Designing a nanobody against Halomonas NapD

The target was the chaperone NapD from Halomonas, possibly a single domain of it. NapD proteins assist the maturation of periplasmic nitrate reductase.

Target sequence: MSDQLLHIISFIVHARPEALKQTAEWITQHSIGEVMGEDAAGKLVVVAEHTDEQQLLALMDHVREQPGVIDAAFVYHEVVDALTADEPHVQEGEQ

The site on NapD comprised helical residues W26, T28, Q29, H30, Q54, Q55, A58, L59 and H62, strand residues E49 and H50, and loop residues S31, I32 and D52. It mixed hydrophobic side chains with histidines, amides and acids.

The binder was a 112-residue nanobody whose starting sequence could not be placed on the target with confidence.

Starting sequence: EVQLVESGGGLVQAGGSLRLSCVASGIDIDGKWMAWYRQPPGNERDWVATISGEKTKYADSVKGRFTVSRDNAKNTLYLQMNSLEPEDTATYYCWDMLNNIWGQGTLVTVSS

This is the structural model for those sequences.
């Protein structure tokens, strides 16, 4: 049995327009992230989940290192029971 | 410090199989985002497979032939390579995403 918590994050990636397709492909194919949306202004909405929060933070760092990526900005962080993922525990924006 | 050491490479005939190993030290690989890459002679390093938790992803060129897995008790990542083709000839590297650490590589040569 697993008592682990599942961390779910979303973040906005801002990339140069010519790098958008390559960046979205890297995120979806090579990494643990999913692209949930994009716009013509060069922004991608990315969601990722993992039981180890450090893996998610490192994902954002690797995205920032991709060619043509200007920034990756955190949006929200949700924590849920890994066995009952339909019962989220939202911890957004607290300091 | 984190170290990754690949092994299991060698010369194999087309259609053959090999299993590569990547032994990790300094990190517990259980659940972690790890990957295999390969560098064909004279070419750039290409992504092969990713594992994180129980989730796996494969490059189209190896899908159905290669399987990534891990043995947490041995702290070892594996790449099972079946139905090998000459185009699979490359130095294979394992990668630890969190620490951005690569192994030294193991050479696989597939002859026709």
């Amino acid at each position: 049995m697993s008592d682990q918590l599942l961390h779910i994050i979303s973040f906005i990636v801002h990339a140069r327009p010519e790098a958008l397709k390559q960046t979205a492909e890297w995120i979806t194919q090579h990494s643990i992230g999913e692209v949930m949306g994009e716009d013509a202004a060069g922004k991608l909405v990315v969601v990722a989940e993992h039981t180890d929060e450090q893996q998610l933070l490192a994902l954002m760092d690797h995205v920032r290192e991709q060619p043509g990526v200007i920034d990756a900005a955190f949006v929200y962080h949700e924590v849920v029971d890994a066995l009952t993922a339909d019962e989220p525990h939202v911890q957004e924006g607290e300091q | 410090e984190v170290q990754l050491v690949e092994s299991g490479g060698g010369l194999v005939q087309a259609g053959g199989s090999l299993r590569l190993s990547c032994v990790a030290s300094g990190i517990d690989i259980d659940g972690k985002w790890m990957a295999w890459y390969r560098q064909p002679p004279g070419n750039e390093r290409d992504w092969v497979a990713t594992i994180s938790g129980e989730k796996t992803k494969y490059a189209d060129s190896v899908k159905g032939r290669f399987t990534v897995s891990r043995d947490n008790a041995k702290n070892t990542l594996y790449l099972q390579m079946n139905s090998l083709e000459p185009e699979d000839t490359a130095t294979y590297y394992c990668w630890d995403m969190l620490n951005n650490i690569w192994g030294q590589g193991t050479l696989v040569t597939v002859s026709s």

Residues were numbered sequentially along each chain, without an antibody numbering scheme. All structures and outcomes below were computed from models of the interface, and none was measured. Each step applied substitutions to the current lead, initially the starting nanobody, and was compared with it.

G53R, in CDR2, underperformed in silico. It exchanged a flexible glycine for a long, positively charged side chain. Neither version had a reliable pose, so contacts could not explain the loss.

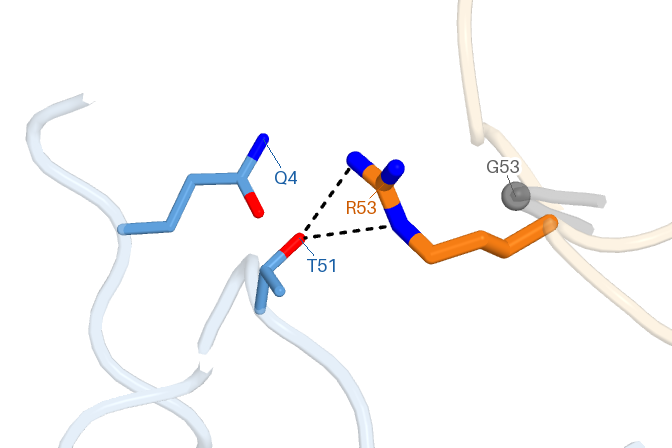
G53R near target Q4 and T51, with the old side chain in gray, the new one in orange and target residues in blue. Only one of the repeated predictions is pictured each time, with dashes for its possible hydrogen bonds; the text counts only contacts that most of the models share.

S52R, one position earlier in CDR2, came out behind in the prediction. Arginine can pair with acidic residues, which the target offered, but the binder's placement stayed uncertain and no such pairing could be established.

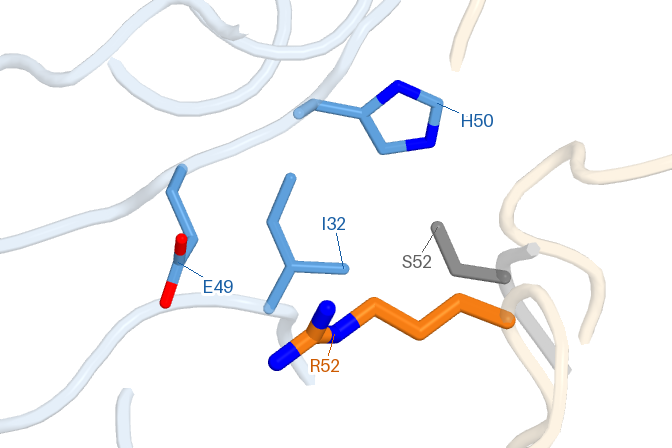
S52R with target I32, E49 and H50.

M97R was expected to hurt. It put a charge in place of a hydrophobic side chain in CDR3, and the complex remained too poorly defined to show what either residue touched.

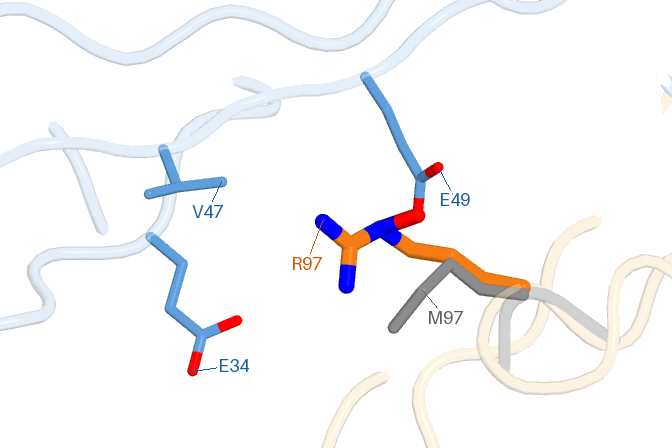
M97R with target E34, V47 and E49, the old binder laid onto the new pose.

With S52H, the design underperformed in silico. A ring able to stack and hydrogen bond replaced the small hydroxyl group, without settling the binder on the target.

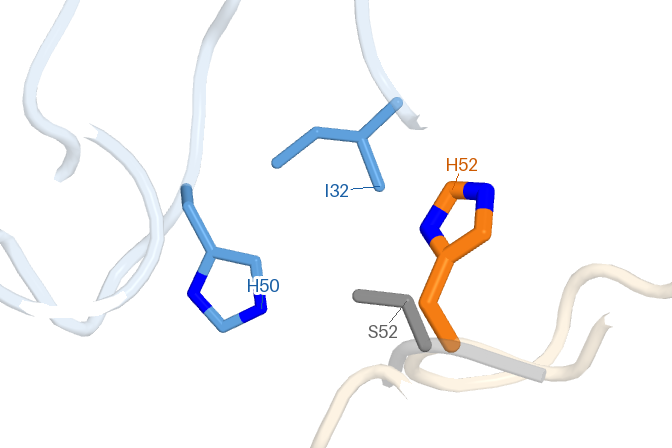
S52H with target I32 and H50.

T50E, also in CDR2, came out behind in the prediction. Glutamate is longer than threonine and negatively charged, but without a dependable pose neither property could be blamed.

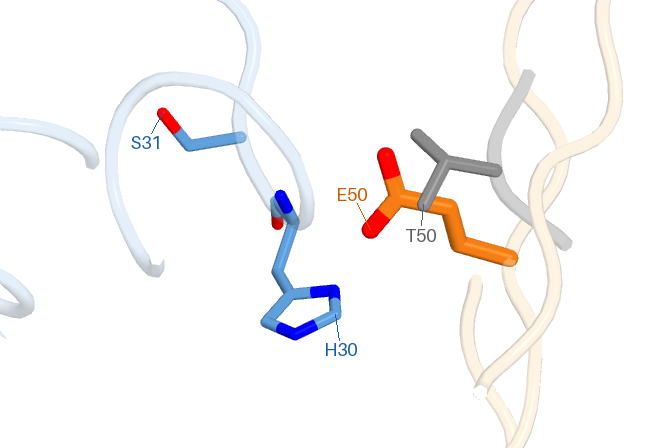
T50E with target H30 and S31.

M97Q was expected to hurt. Glutamine kept roughly the length of methionine while adding a polar amide, and the pose was still unresolved. Taken with M97R, this hinted that the position preferred a nonpolar side chain.

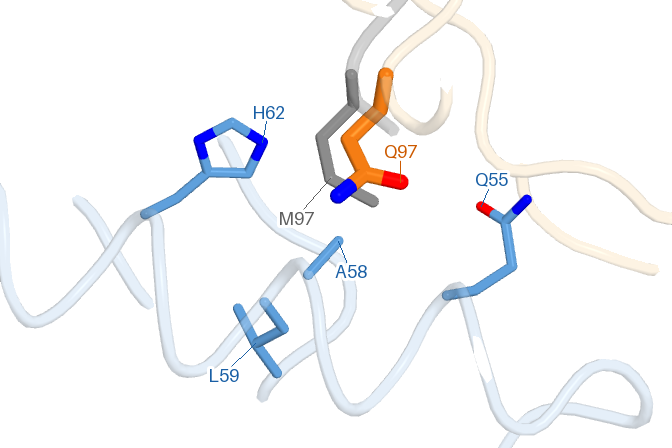
M97Q with target Q55, A58, L59 and H62.

For K57Q, in CDR2, the prediction came out behind the current lead. The side chain became shorter and lost its positive charge, although no trustworthy contacts were available to connect this to the result.

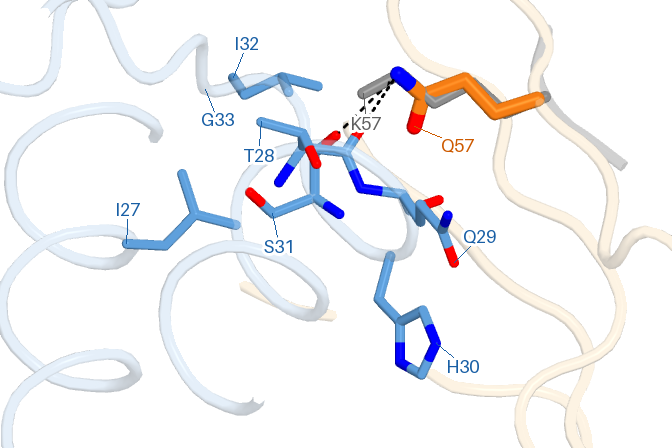
K57Q with target I27, T28, Q29, H30, S31, I32 and G33.

T50S performed about level with the current lead in silico and was not kept. It removed a methyl group while preserving the hydroxyl, a milder change than glutamate. The binding geometry remained uncertain.

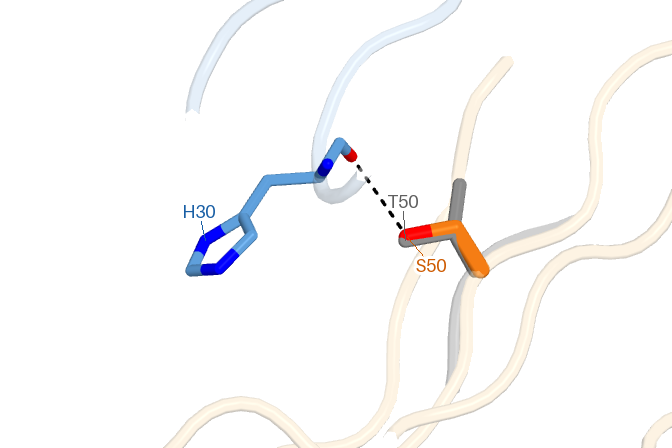
T50S with target H30.

K55A, in CDR2, was expected to make little difference. The original lysine had no reliably assigned contacts, whereas the alanine packed against target I32. That hydrophobic contact brought no overall gain, and lysine was retained.

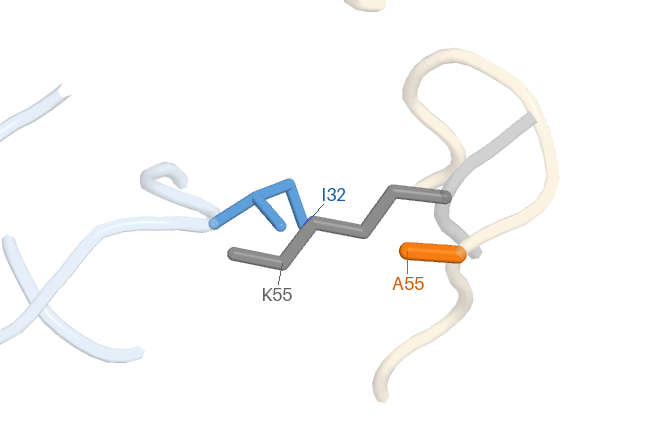
K55A with target I32.

L98I, in CDR3, underperformed in silico. Isoleucine has the same size as leucine but branches closer to the backbone. With both versions poorly placed, the reason for the loss was unclear.

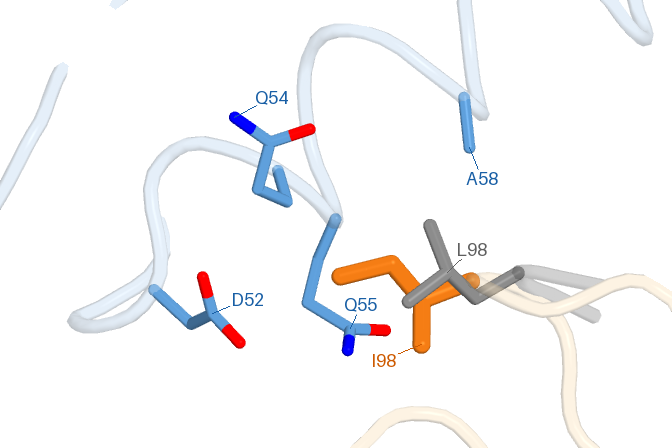
L98I with target D52, Q54, Q55 and A58.

S52W came out roughly even in the prediction. Where serine had no defined partners, the large indole ring rested against target I32 and H50. The position could evidently accommodate bulk in the model, but with no net benefit, and the substitution was dropped.

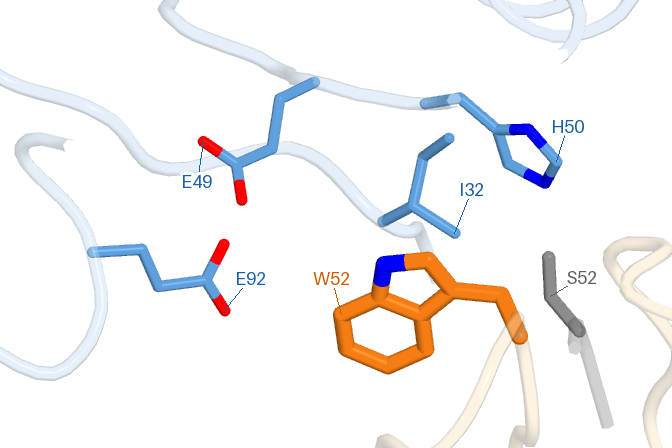
S52W with target I32, E49, H50 and E92.

S52K was expected to hurt. Like arginine before it, lysine brought a long cationic side chain to this position and left the binder without a credible pose.

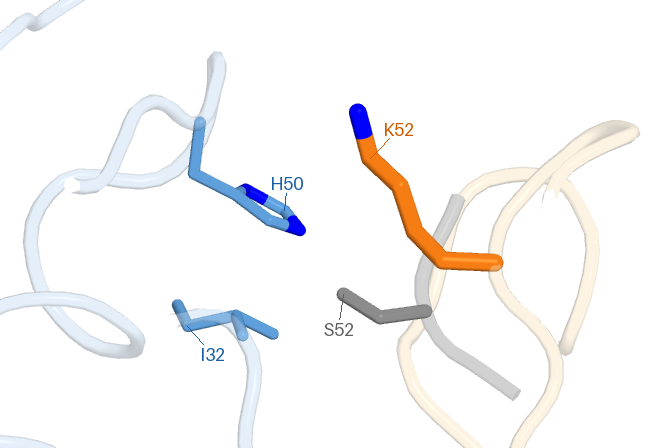
S52K with target I32 and H50.

S52A came out behind in the prediction. Removing only the hydroxyl did not resolve the placement. Since alanine lost ground and tryptophan had not, size alone could not account for the results here.

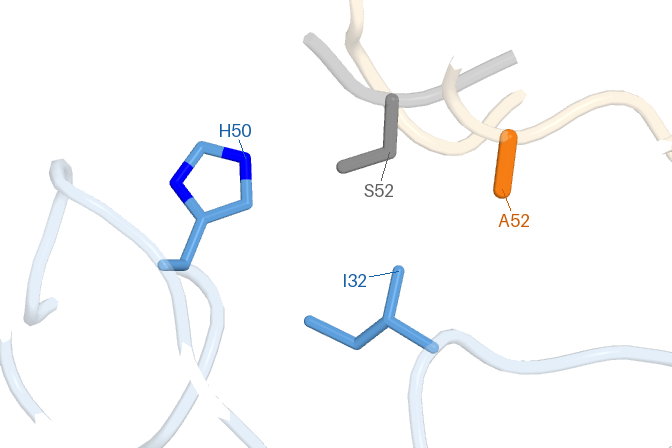
S52A with target I32 and H50.

S52G outperformed the starting nanobody in silico by a large margin and became the current lead. The binder now had a defined position on the site, although the glycine itself only grazed target I32. So faint a contact could hardly explain the gain. Glycine permits backbone angles that other residues disfavor, and it may have let CDR2 adopt a shape that helped the rest of the binder settle.

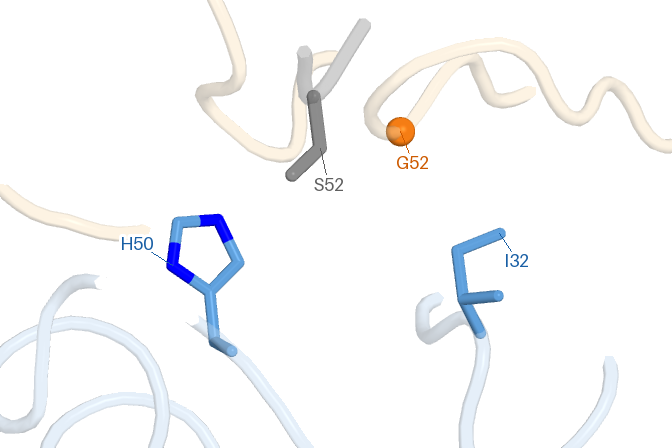
S52G with target I32 and H50.

K32D+W33I, in CDR1, came out ahead in the prediction and was carried forward together with G52. Binder K32 had only brushed target H50, D52 and Q55, while the new aspartate hydrogen bonded to Q55 and packed against it. Binder W33 had spread over target S31, I32, H50, Q55 and L59. The smaller isoleucine packed against target I32 and Q55 and preserved the backbone hydrogen bond to Q55. In CDR2, binder K57 also gained a hydrogen bond to the backbone of target G33.

The glutamine amide is a natural hydrogen bond donor for aspartate, and a smaller neighbor may have let the loop sit more comfortably. Neither substitution was tested alone, however, so the credit belonged to the pair.

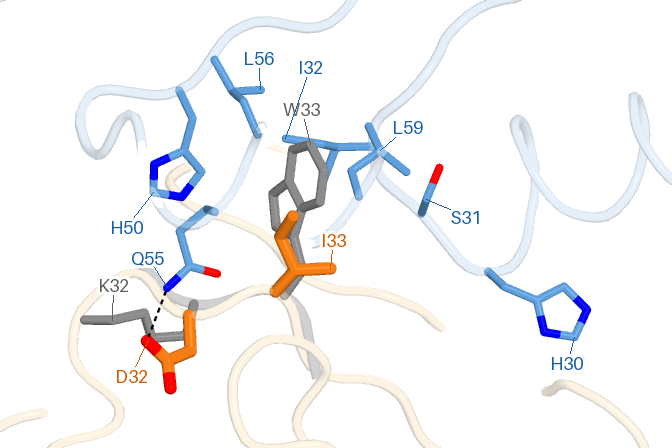
K32D+W33I with target H30, S31, I32, H50, Q55, L56 and L59.

M97L was expected to help and joined the current lead. Methionine had lain against target W26, S31, A58, L59 and H62. Leucine kept to the helical patch of A58, L59 and H62 and retained the backbone hydrogen bond to H62. Elsewhere, binder I33 stopped packing on target Q55, and binder T50 on target H30.

The prediction therefore improved while contacts were lost. A compact, less flexible hydrophobic side chain may simply have fitted this partly nonpolar patch better. That inference agreed with the poorer results for arginine and glutamine, although those were tested on the starting nanobody.

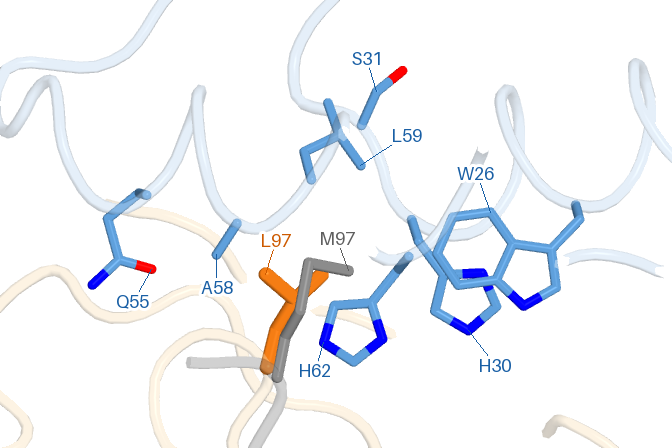
M97L with target W26, H30, S31, Q55, A58, L59 and H62.

G52S, which restored the original serine, came out far ahead in the prediction and became the current lead. Glycine had made only glancing contact with target I32, whereas serine packed against it. Binder I33 regained its packing on target Q55 and binder W95 came to rest on target W26, while binder K57 lost its hydrogen bond to the backbone of target G33.

The same exchange had thus been strongly favored in opposite directions on different backgrounds. One plausible reading was that glycine's freedom helped while the binder was poorly placed, and that once CDR1 and CDR3 had changed, serine steadied the loop and filled the space beside target I32.

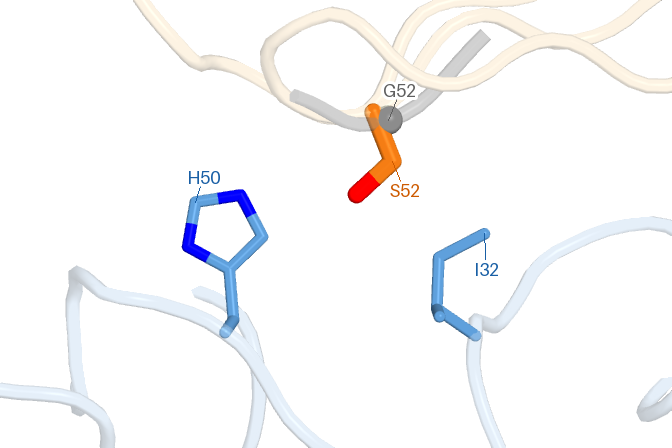
G52S with target I32 and H50.

I33H underperformed in silico by a wide margin and was discarded. Isoleucine had packed against target H50 and Q55. Histidine kept the backbone hydrogen bond to Q55 but gave up that packing, instead contacting target S31 and hydrogen bonding to the backbone of target H30. Binder T50 switched its hydrogen bond from the backbone of target Q29 to that of H30, and binder S52 gained one to target H50. Meanwhile binder W95 lost its packing on target H30, and binder L98 on target Q55.

The new hydrogen bonds apparently did not compensate for the lost packing. The polar ring seemed to have shifted the interface as far away as CDR3.

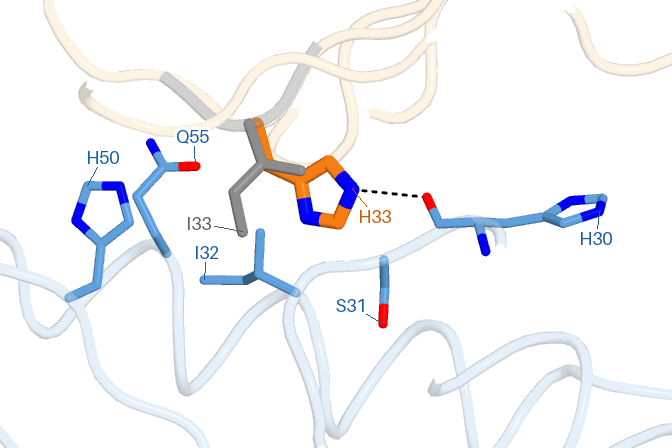
I33H with target H30, S31, I32, H50 and Q55.

The best design overall was the lead reached with G52S. It differed from the start by K32D+W33I+M97L, far outperformed it in silico and had a confidently predicted interface.

Final sequence: EVQLVESGGGLVQAGGSLRLSCVASGIDIDGDIMAWYRQPPGNERDWVATISGEKTKYADSVKGRFTVSRDNAKNTLYLQMNSLEPEDTATYYCWDLLNNIWGQGTLVTVSS

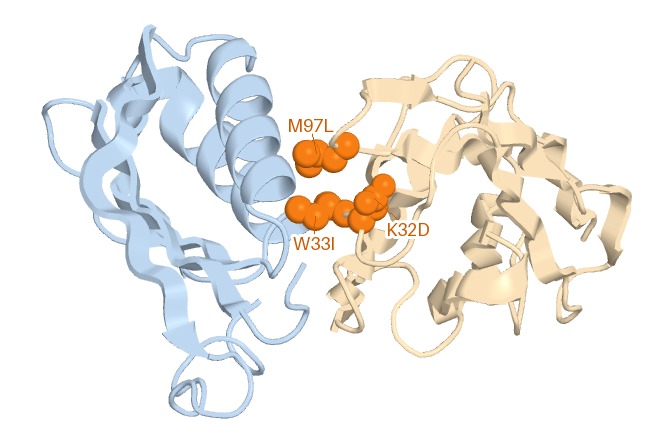
The whole final complex, with the target in pale blue, the binder in pale orange and side chains that differ from the start as orange spheres.

On this target, the predictions favored hydrophobic packing from CDR3 against the helices. Binder L97 covered target A58, L59 and H62, with its backbone bonded to H62. Binder W95 lay against target W26, H30 and H62, binder L98 against target Q54 and Q55, and binder N100 against target H62. In CDR1, the predictions favored aspartate at 32 paired with a compact hydrophobic residue at 33, both engaging target Q55, even though the aspartate sat near the like charge of target D52. Binder I33 also packed on target H50, which hydrogen bonded to the backbone of binder G31.

In CDR2, the favored design had a small serine at 52 against target I32, a preference that depended on the other loops. The hydroxyl-bearing binder T50 bonded to the backbone of target Q29, and the long, cationic binder K57 to the backbone of target T28 and S31. Binder K55 packed on target I32 and formed a salt bridge with target E49. The framework also took part, with binder Y37 hydrogen bonding to target H30 and binder W47 packing on target Q29 and H30, though neither was varied.

The predictions most clearly disfavored histidine at binder position 33. With less certainty, because they were tested only on the poorly placed starting nanobody, they also disfavored arginine or glutamine at 97, isoleucine at 98, glutamate at 50, arginine at 53, glutamine at 57, and arginine, lysine, histidine or alanine at 52.